Designing a minibinder for a PIN domain-containing protein

The target is a PIN domain-containing protein from Alphaproteobacteria.

Target sequence: MALVADASVGLKWVLQEPDSHLAEALLAAEPDLLVPDFWLGEATNVLWLQVRRQRLTPDEARNGLALLRAVVEPVNTAGMNLHEIALDIGLAVNHSTYDTLYIAFAIAMGATSVVVSDAPFARAMRTHPDLAAMVVPLDAWARSQLVD

Starting binder sequence: HSRAELEKIADKLAKFIAWKHIMVVGTKNDIVDTKAAIKDLEENGDMGDPDDVAELKRLKEMLEGLKSVLEWLKESIVTMTAVYNETKEELAQ

A model of the two together, with the target as the first chain:
């Protein structure tokens, strides 16, 4: 069973953040890491914002996008009917469907869990009676790798 | 991991490491340029002018950020290269 990663995790491969080393470990550990097609659009927009905020040059953003395309193969989600499932989850836990779409994608793909770095998303999902275990914070994933 | 899975990991790591090396070169060049801009402002600027004082502060903060990024890139290369070498050794068996 494969893991899903949200865009915030993938951005840690190309942007310096305190937990980038954990996201790099995830990349190295998971040959078939799953990401949906909207992941790339989300990551691309964040790279553009870094250039606008003068934290990256345009060439650095282009190189970052090229790396992201090289290390993941986004799955085309057309026809998966994710939005209804994402809405139901978002209503159940009172959280943005931009995030709960990743849970819907994981269900559609039969993935074990979604690795996230967004603490509010992880907290919201802990309230879900059936799906709480599907969301794994990046640091929790990393700790689980230390236990053989 | 199967041989096919190890080959995927090795390929991803090779691309990632190559990208990190490209970023090291760019970051080193930016450090050189920022140090030159600081030196120019210290030698030719007017520290009674609040615009020059603010710019000097900005450049010094930028320099510290670039040094931090450079160290992050170097640490990442060391770590990811170790994983890459382990993966290649396993494939060679």
């Amino acid at each position: 069973m494969a893991l899903v990663a949200d865009a915030s995790v993938g951005l840690k491969w190309v942007l310096q953040e305190p937990d980038s080393h954990l996201a790099e470990a995830l990349l190295a550990a998971e040959p078939d890491l799953l990401v949906p097609d909207f992941w790339l659009g989300e990551a691309t927009n964040v790279l553009w914002l870094q250039v606008r905020r003068q934290r990256l040059t345009p060439d650095e953003a282009r190189n970052g996008l090229a790396l992201l395309r090289a290390v993941v193969e986004p799955v085309n989600t057309a026809g998966m009917n994710l939005h209804e499932i994402a809405l139901d989850i978002g209503l159940a836990v009172n959280h943005s469907t931009y995030d709960t779409l990743y849970i819907a994608f994981a269900i559609a793909m039969g993935a074990t869990s979604v690795v996230v770095s967004d603490a509010p998303f992880a907290r919201a999902m802990r309230t879900h009676p059936d799906l709480a275990a599907m969301v794994v914070p990046l640091d929790a994933w990393a700790r689980s790798q230390l236990v053989d | 991991h199967s041989r096919a899975e190890l080959e995927k990991i090795a390929d991803k790591l090779a691309k990632f490491i190559a990208w990190k090396h490209i970023m090291v070169v760019g970051t080193k060049n930016d450090i050189v340029d920022t140090k030159a801009a600081i030196k120019d402002l210290e030698e030719n600027g007017d520290m009674g002018d609040p615009d020059d004082v603010a710019e000097l502060k900005r450049l010094k903060e930028m320099l510290e950020g670039l040094k931090s990024v450079l160290e992050w890139l170097k640490e990442s290369i060391v770590t990811m290269t170790a994983v890459y070498n382990e993966t290649k050794e396993e494939l060679a068996q």

Every structure and outcome here is computed rather than measured, so each effect on binding is a model's informed guess.

1. Q: What do H1K, W19G and T87V together predict for target engagement? A: Probably much stronger engagement. In the binder's first helix, W19 lay against target V14, N63, G64 and L67 and hydrogen-bonded to the N63 backbone, whereas G19 only grazes L67. Nearby, binder K15 now reaches target A70, F16 reaches V71, and K20 bonds to the W13 backbone, although K12 lets go of V71 and M23 of E60. At the binder's tip, K1 loses the histidine's backbone bond to target A29 and most of its contact with P31. Position 87 has no steady contact either way. Removing the bulky tryptophan may let the helix settle better, but no swap can be credited alone. This variant becomes the incumbent, the design to beat.

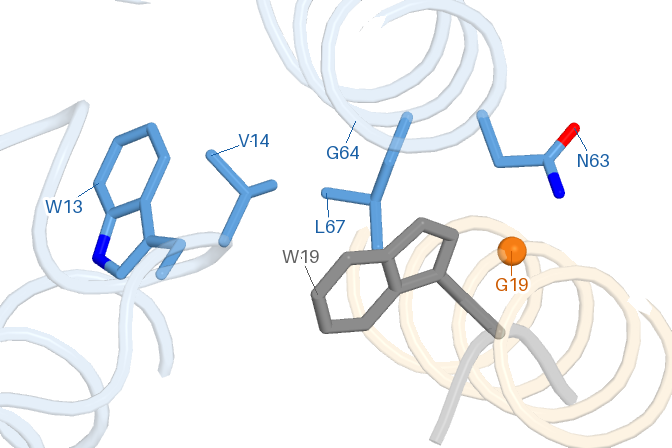
W19G beside target W13, V14, N63, G64 and L67, with the old side chain gray, the new one orange and target residues blue. Throughout, dashed lines are the polar contacts of just the one model drawn; the text goes by what most predictions agree on, which may be fewer bonds.

2. Q: For predicted binding, is the S76Y variant an upgrade or a downgrade? A: A large downgrade. S76, in the binder's second helix, donates a hydrogen bond to target E24. Tyrosine rests against H21 and E24 without making that bond, and binder W72 and M23 lose contact with target W13 and G64, respectively. Covering a carboxylate while removing its polar partner is a plausible cost. The incumbent keeps S76.

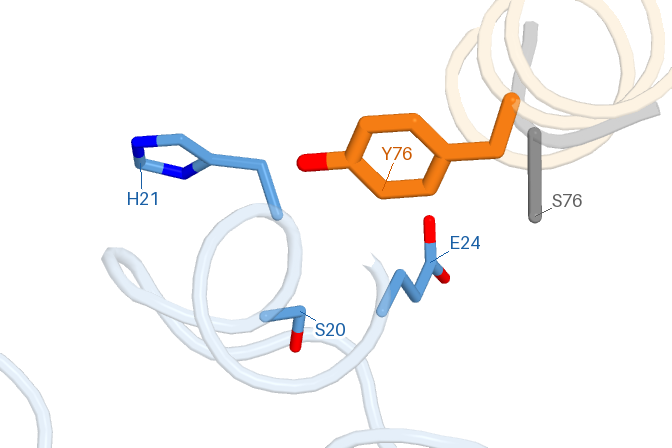
S76Y with target S20, H21 and E24.

3. Q: Does the model expect a gain, a loss or no change from E5K, R58W and L66M? A: Essentially no change. Binder K5 stays against target P31 and turns a like-charge encounter with D32 into a salt bridge. W58 adds a hydrogen bond to the existing contact with target Q54, while M66, like the leucine, only brushes T57 and E60. Binder I9 loses target A28. The new bonds look attractive, but the set brings no net benefit and is dropped.

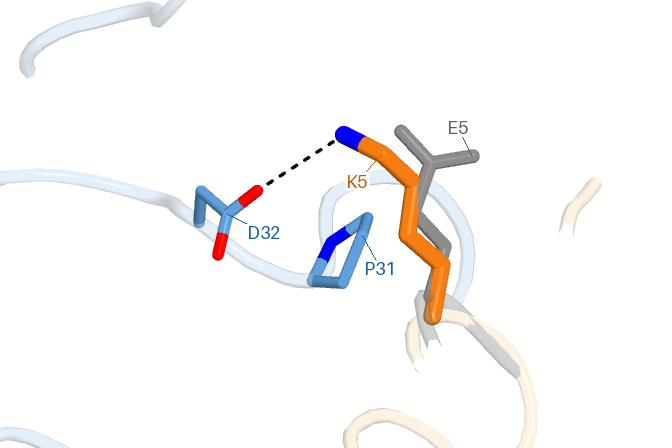
E5K with target P31 and D32.

4. Q: What is your verdict on S76L: a help, a hindrance or neither for predicted binding? A: A major hindrance. Leucine touches target E24 but cannot hydrogen-bond to it. Binder K20 also loses its salt bridge to E24, S68 loses its bond to target Q16, and M23 trades target G64 for L67. As with tyrosine, the likely problem is a charged group deprived of polar partners. The incumbent stands.

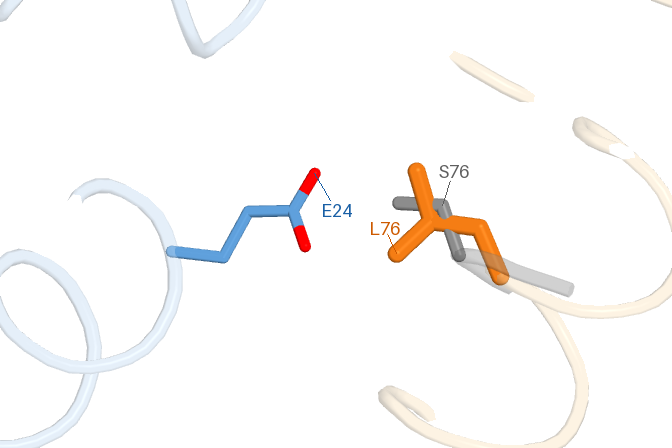
S76L with target E24.

5. Q: What should K1E, K15L and F16N do to target engagement? A: Probably weaken it greatly. The model cannot place this variant on the target with confidence, so its new contacts are unknown. In the incumbent, K1 skims target A29 and P31, K15 lies against A70, and F16 nestles among W13, E24, L27, L67 and V71. Putting a small polar amide in that mostly hydrophobic patch is the natural suspect, though the other swaps may share the blame. None is kept.

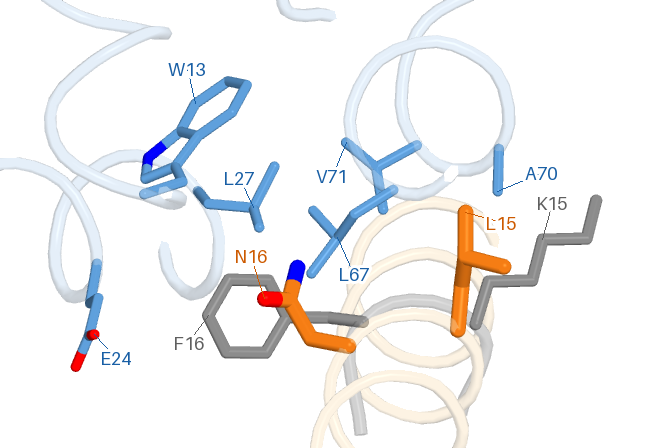
F16N and K15L, laid onto the earlier design's pose, with target W13, E24, L27, L67, A70 and V71.

6. Q: Is R58Q an upgrade or a downgrade for modelled binding? A: Neither; a sideways move. In the binder's second helix, R58 leans on target Q54, and glutamine replaces that contact with a hydrogen bond. Two amides pair readily, but the bond may be worth little more than those they could make with water. R58 stays.

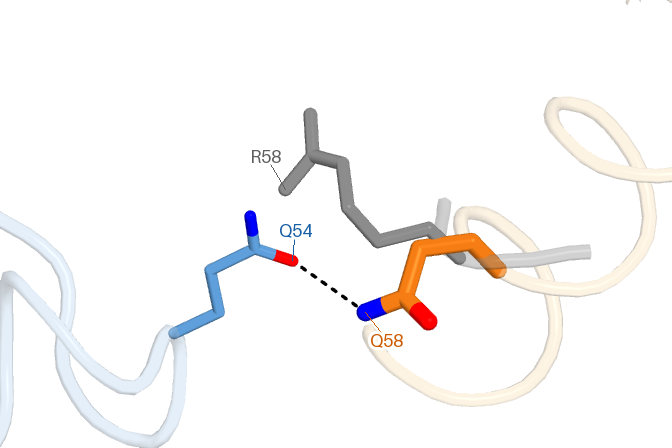
R58Q with target Q54.

7. Q: Gain, loss or no change in predicted binding from F16Y, I22N and G26E? A: No real change. Binder Y16 keeps the phenylalanine's contacts and adds a hydrogen bond to target E24, while N22 largely withdraws from target N63. E26 presses against target D59 and E60, putting like charges close together. Elsewhere, binder K1 settles on target A29, M23 leaves G64, and D30 moves away from D59. An aromatic ring at 16 seems to preserve the fit, although gains and losses could be cancelling. The incumbent is unchanged.

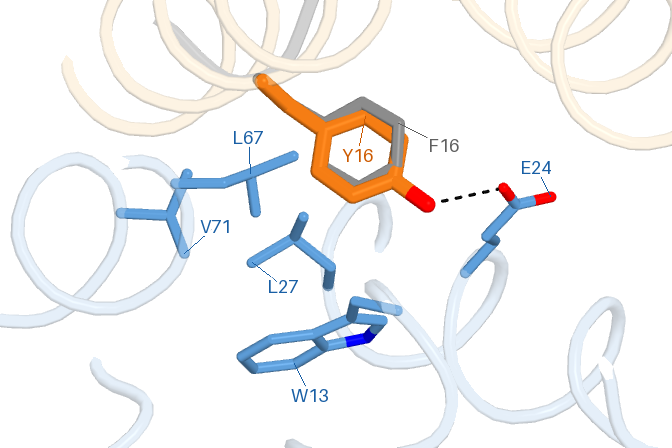
F16Y with target W13, E24, L27, L67 and V71.

8. Q: Would you expect G19A, V69T and V87I to help binding, hinder it or do neither? A: Neither, really, by the prediction. The methyl group of binder A19 makes fuller contact with target L67. T69, like the valine, barely reaches target Q16 and E60, and position 87 still has no steady partner. Binder K1 gains contact and a backbone bond with target A29, but I22 loses N63 and M23 loses G64. There appears to be room for alanine at 19, but the swaps are not carried forward.

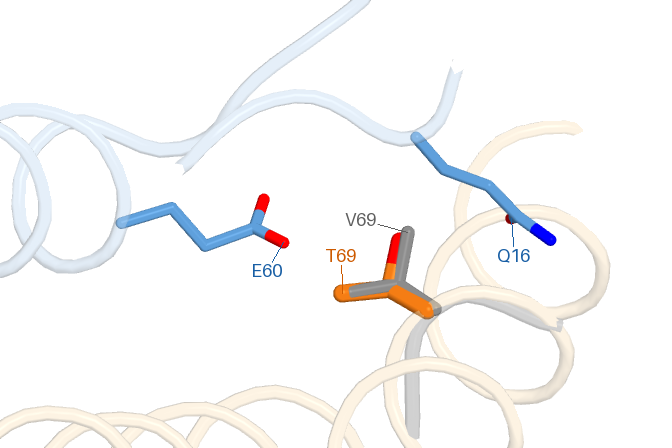
V69T with target Q16 and E60.

9. Q: What is the predicted consequence of K12R for target engagement? A: Probably no change. Binder K12 lies against target L27 and hydrogen-bonds to the backbones of L27 and E30, where a helix gives way to a loop. Arginine does the same and also reaches V71. Either long, positive side chain seems to suit these backbone carbonyls, and lysine stays.

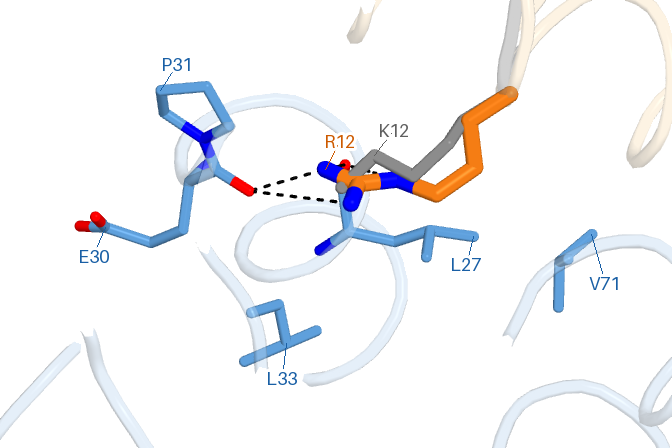
K12R with target L27, E30, P31, L33 and V71.

10. Q: Does the model see G65R as an upgrade or a downgrade for binding? A: An upgrade. G65, in the binder's second helix, has no steady contact with the target. Arginine spans the gap, forming a salt bridge with target E60 and a hydrogen bond to the R55 backbone. Binder M62 also comes to rest on target T57, while M23 loses G64. The benefit probably comes from giving an idle position a side chain whose reach and charge suit this acidic region. This variant becomes the incumbent.

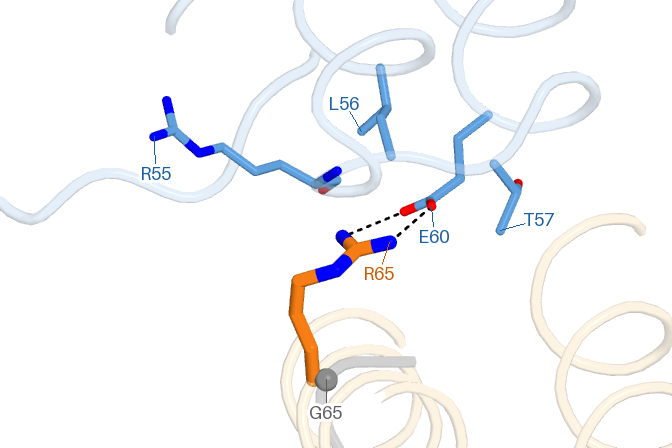
G65R with target R55, L56, T57 and E60.

11. Q: Is a gain, a loss or no change expected from I22N alone? A: No appreciable change in the model. Binder I22 sits against target N63, which the polar asparagine hardly reaches. Since loosening this contact costs so little, it probably contributes little. The incumbent keeps I22.

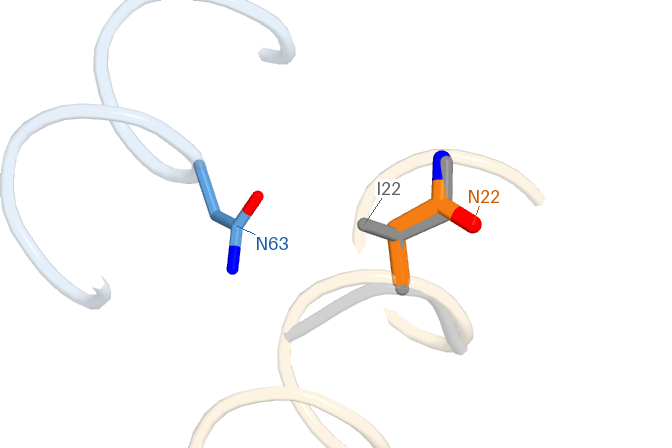
I22N with target N63.

12. Q: How would you judge E5D, F16E and R65K for predicted binding: a help, a hindrance or neither? A: A severe hindrance. No reliable bound arrangement emerges, so only the old contacts can guide us. Binder E5 lay against target P31 near D32, R65 held E60 and the R55 backbone, and F16 filled the patch around W13, L27, L67 and V71. Glutamate at 16 would put a charge among those hydrophobic residues and close to the negative E24. This echoes the F16N variant, but neither isolates position 16, and the shorter K65 might also matter. All three swaps are dropped.

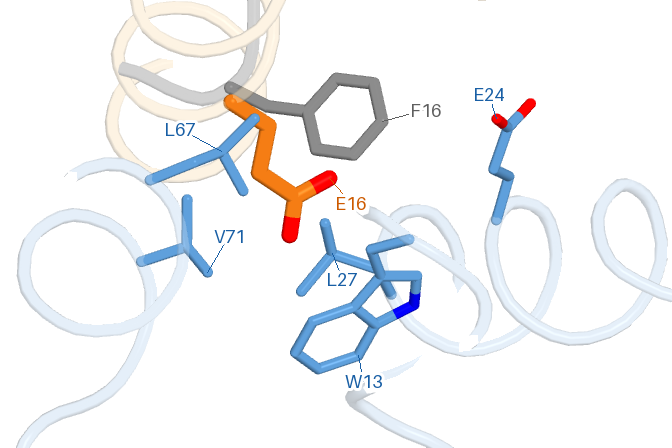
F16E, laid onto the earlier design's pose, with target W13, E24, L27, L67 and V71.

13. Q: What would you predict for target engagement with S68N? A: Probably about the same engagement. Binder S68 hydrogen-bonds to Q16 in a target loop, whereas asparagine makes only glancing contact. The bond appears dispensable, so its loss is unlikely to explain the S76L result by itself. S68 remains.

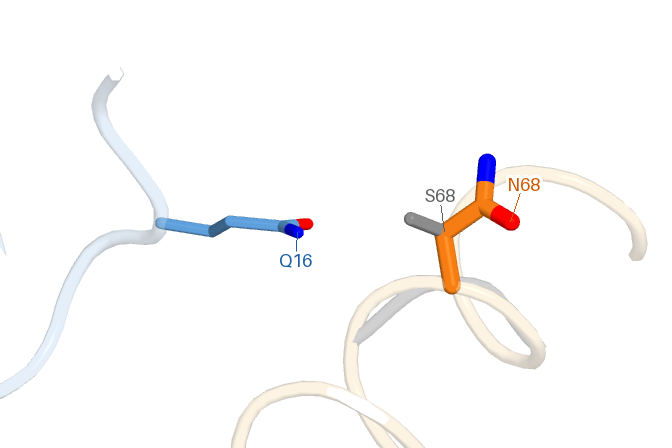
S68N with target Q16.

14. Q: For computed binding, is E5D alone an upgrade or a downgrade? A: Neither; another level result. Binder D5, like E5, touches target P31 and keeps a negative charge near D32. This points to F16E, R65K or both as the likelier trouble in variant 12. The incumbent keeps E5.

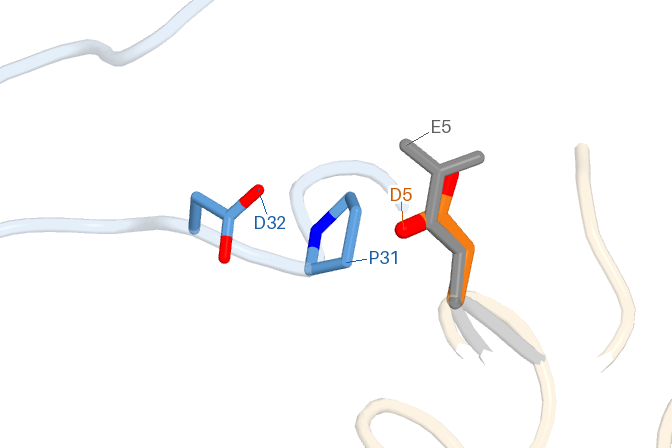
E5D with target P31 and D32.

15. Q: Predicted gain, loss or no change from S76R? A: No meaningful change. Binder R76 lies against target H21 and E24, replacing the serine's hydrogen bond with a salt bridge to E24. Binder K20 gives up its own bridge to E24, W72 loses target W13, and K1 gains a bond to the A29 backbone. Arginine is large, so bulk alone cannot explain the tyrosine and leucine results. What serine and arginine share here is a polar bond to E24. S76 stays.

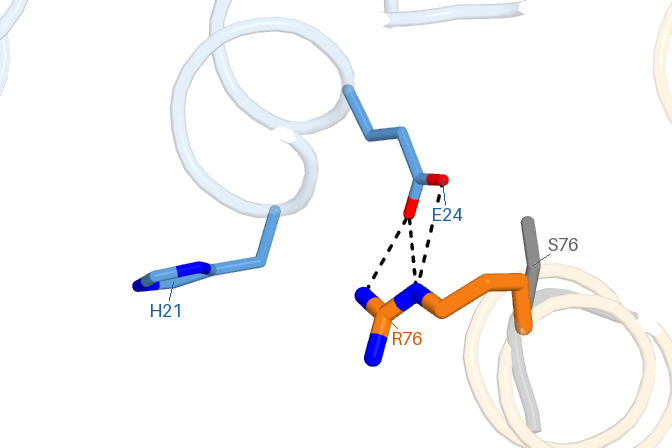
S76R with target H21 and E24.

16. Q: What is the model's verdict on R58D for binding: a help, a hindrance or neither? A: Neither, really. The short aspartate scarcely reaches target Q54, where binder R58 made steady contact. With glutamine also tolerated, and tryptophan in a combined variant, neither charge nor size seems important here. The incumbent holds.

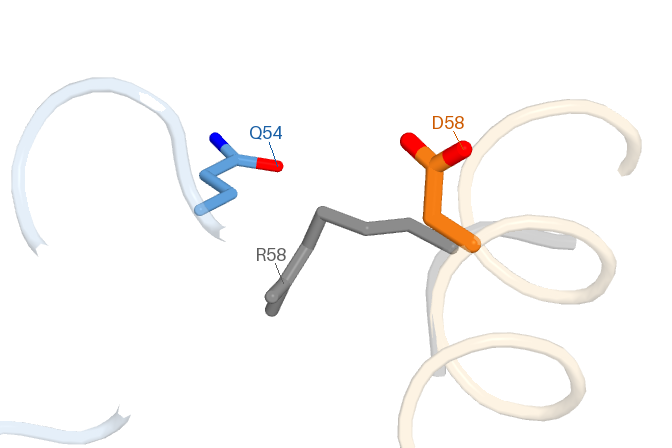
R58D with target Q54.

The best design overall is variant 10, which carries H1K, W19G, T87V and G65R. It has a confidently modelled interface and is predicted to bind far better than the starting design.

Final binder sequence: KSRAELEKIADKLAKFIAGKHIMVVGTKNDIVDTKAAIKDLEENGDMGDPDDVAELKRLKEMLERLKSVLEWLKESIVTMTAVYNEVKEELAQ

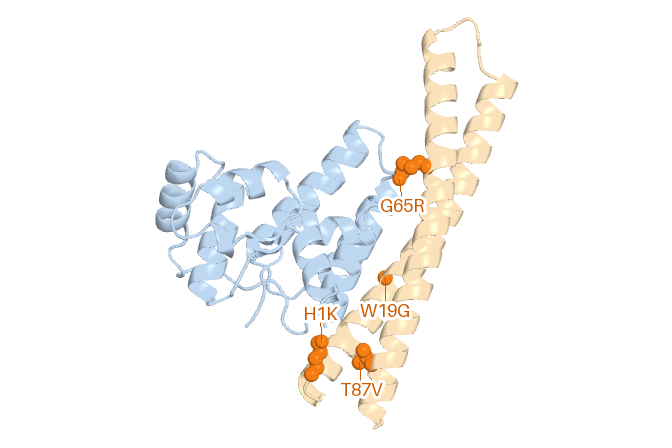
The whole final complex, with the target pale blue, the binder pale orange and the side chains that differ from the start shown as orange spheres.

Against this target, the predictions favor an aromatic residue at binder position 16, seated among target W13, L27, L67 and V71, and a small one at 19, though both lessons come from combined swaps. They favor arginine at 65 for target E60 and the R55 backbone, serine or arginine at 76 to bond with E24, and lysine or arginine at 12 for the L27 and E30 backbones. Binder K8, K20 and W72 also engage the target, at D32, E24 and the W13 to Q16 stretch respectively, but were never swapped. Binder positions 5, 22, 58 and 68 tolerate the changes tried. The things to avoid appear to be a small polar or acidic residue at 16, a side chain at 76 that covers target E24 without bonding to it, and possibly tryptophan's bulk at 19.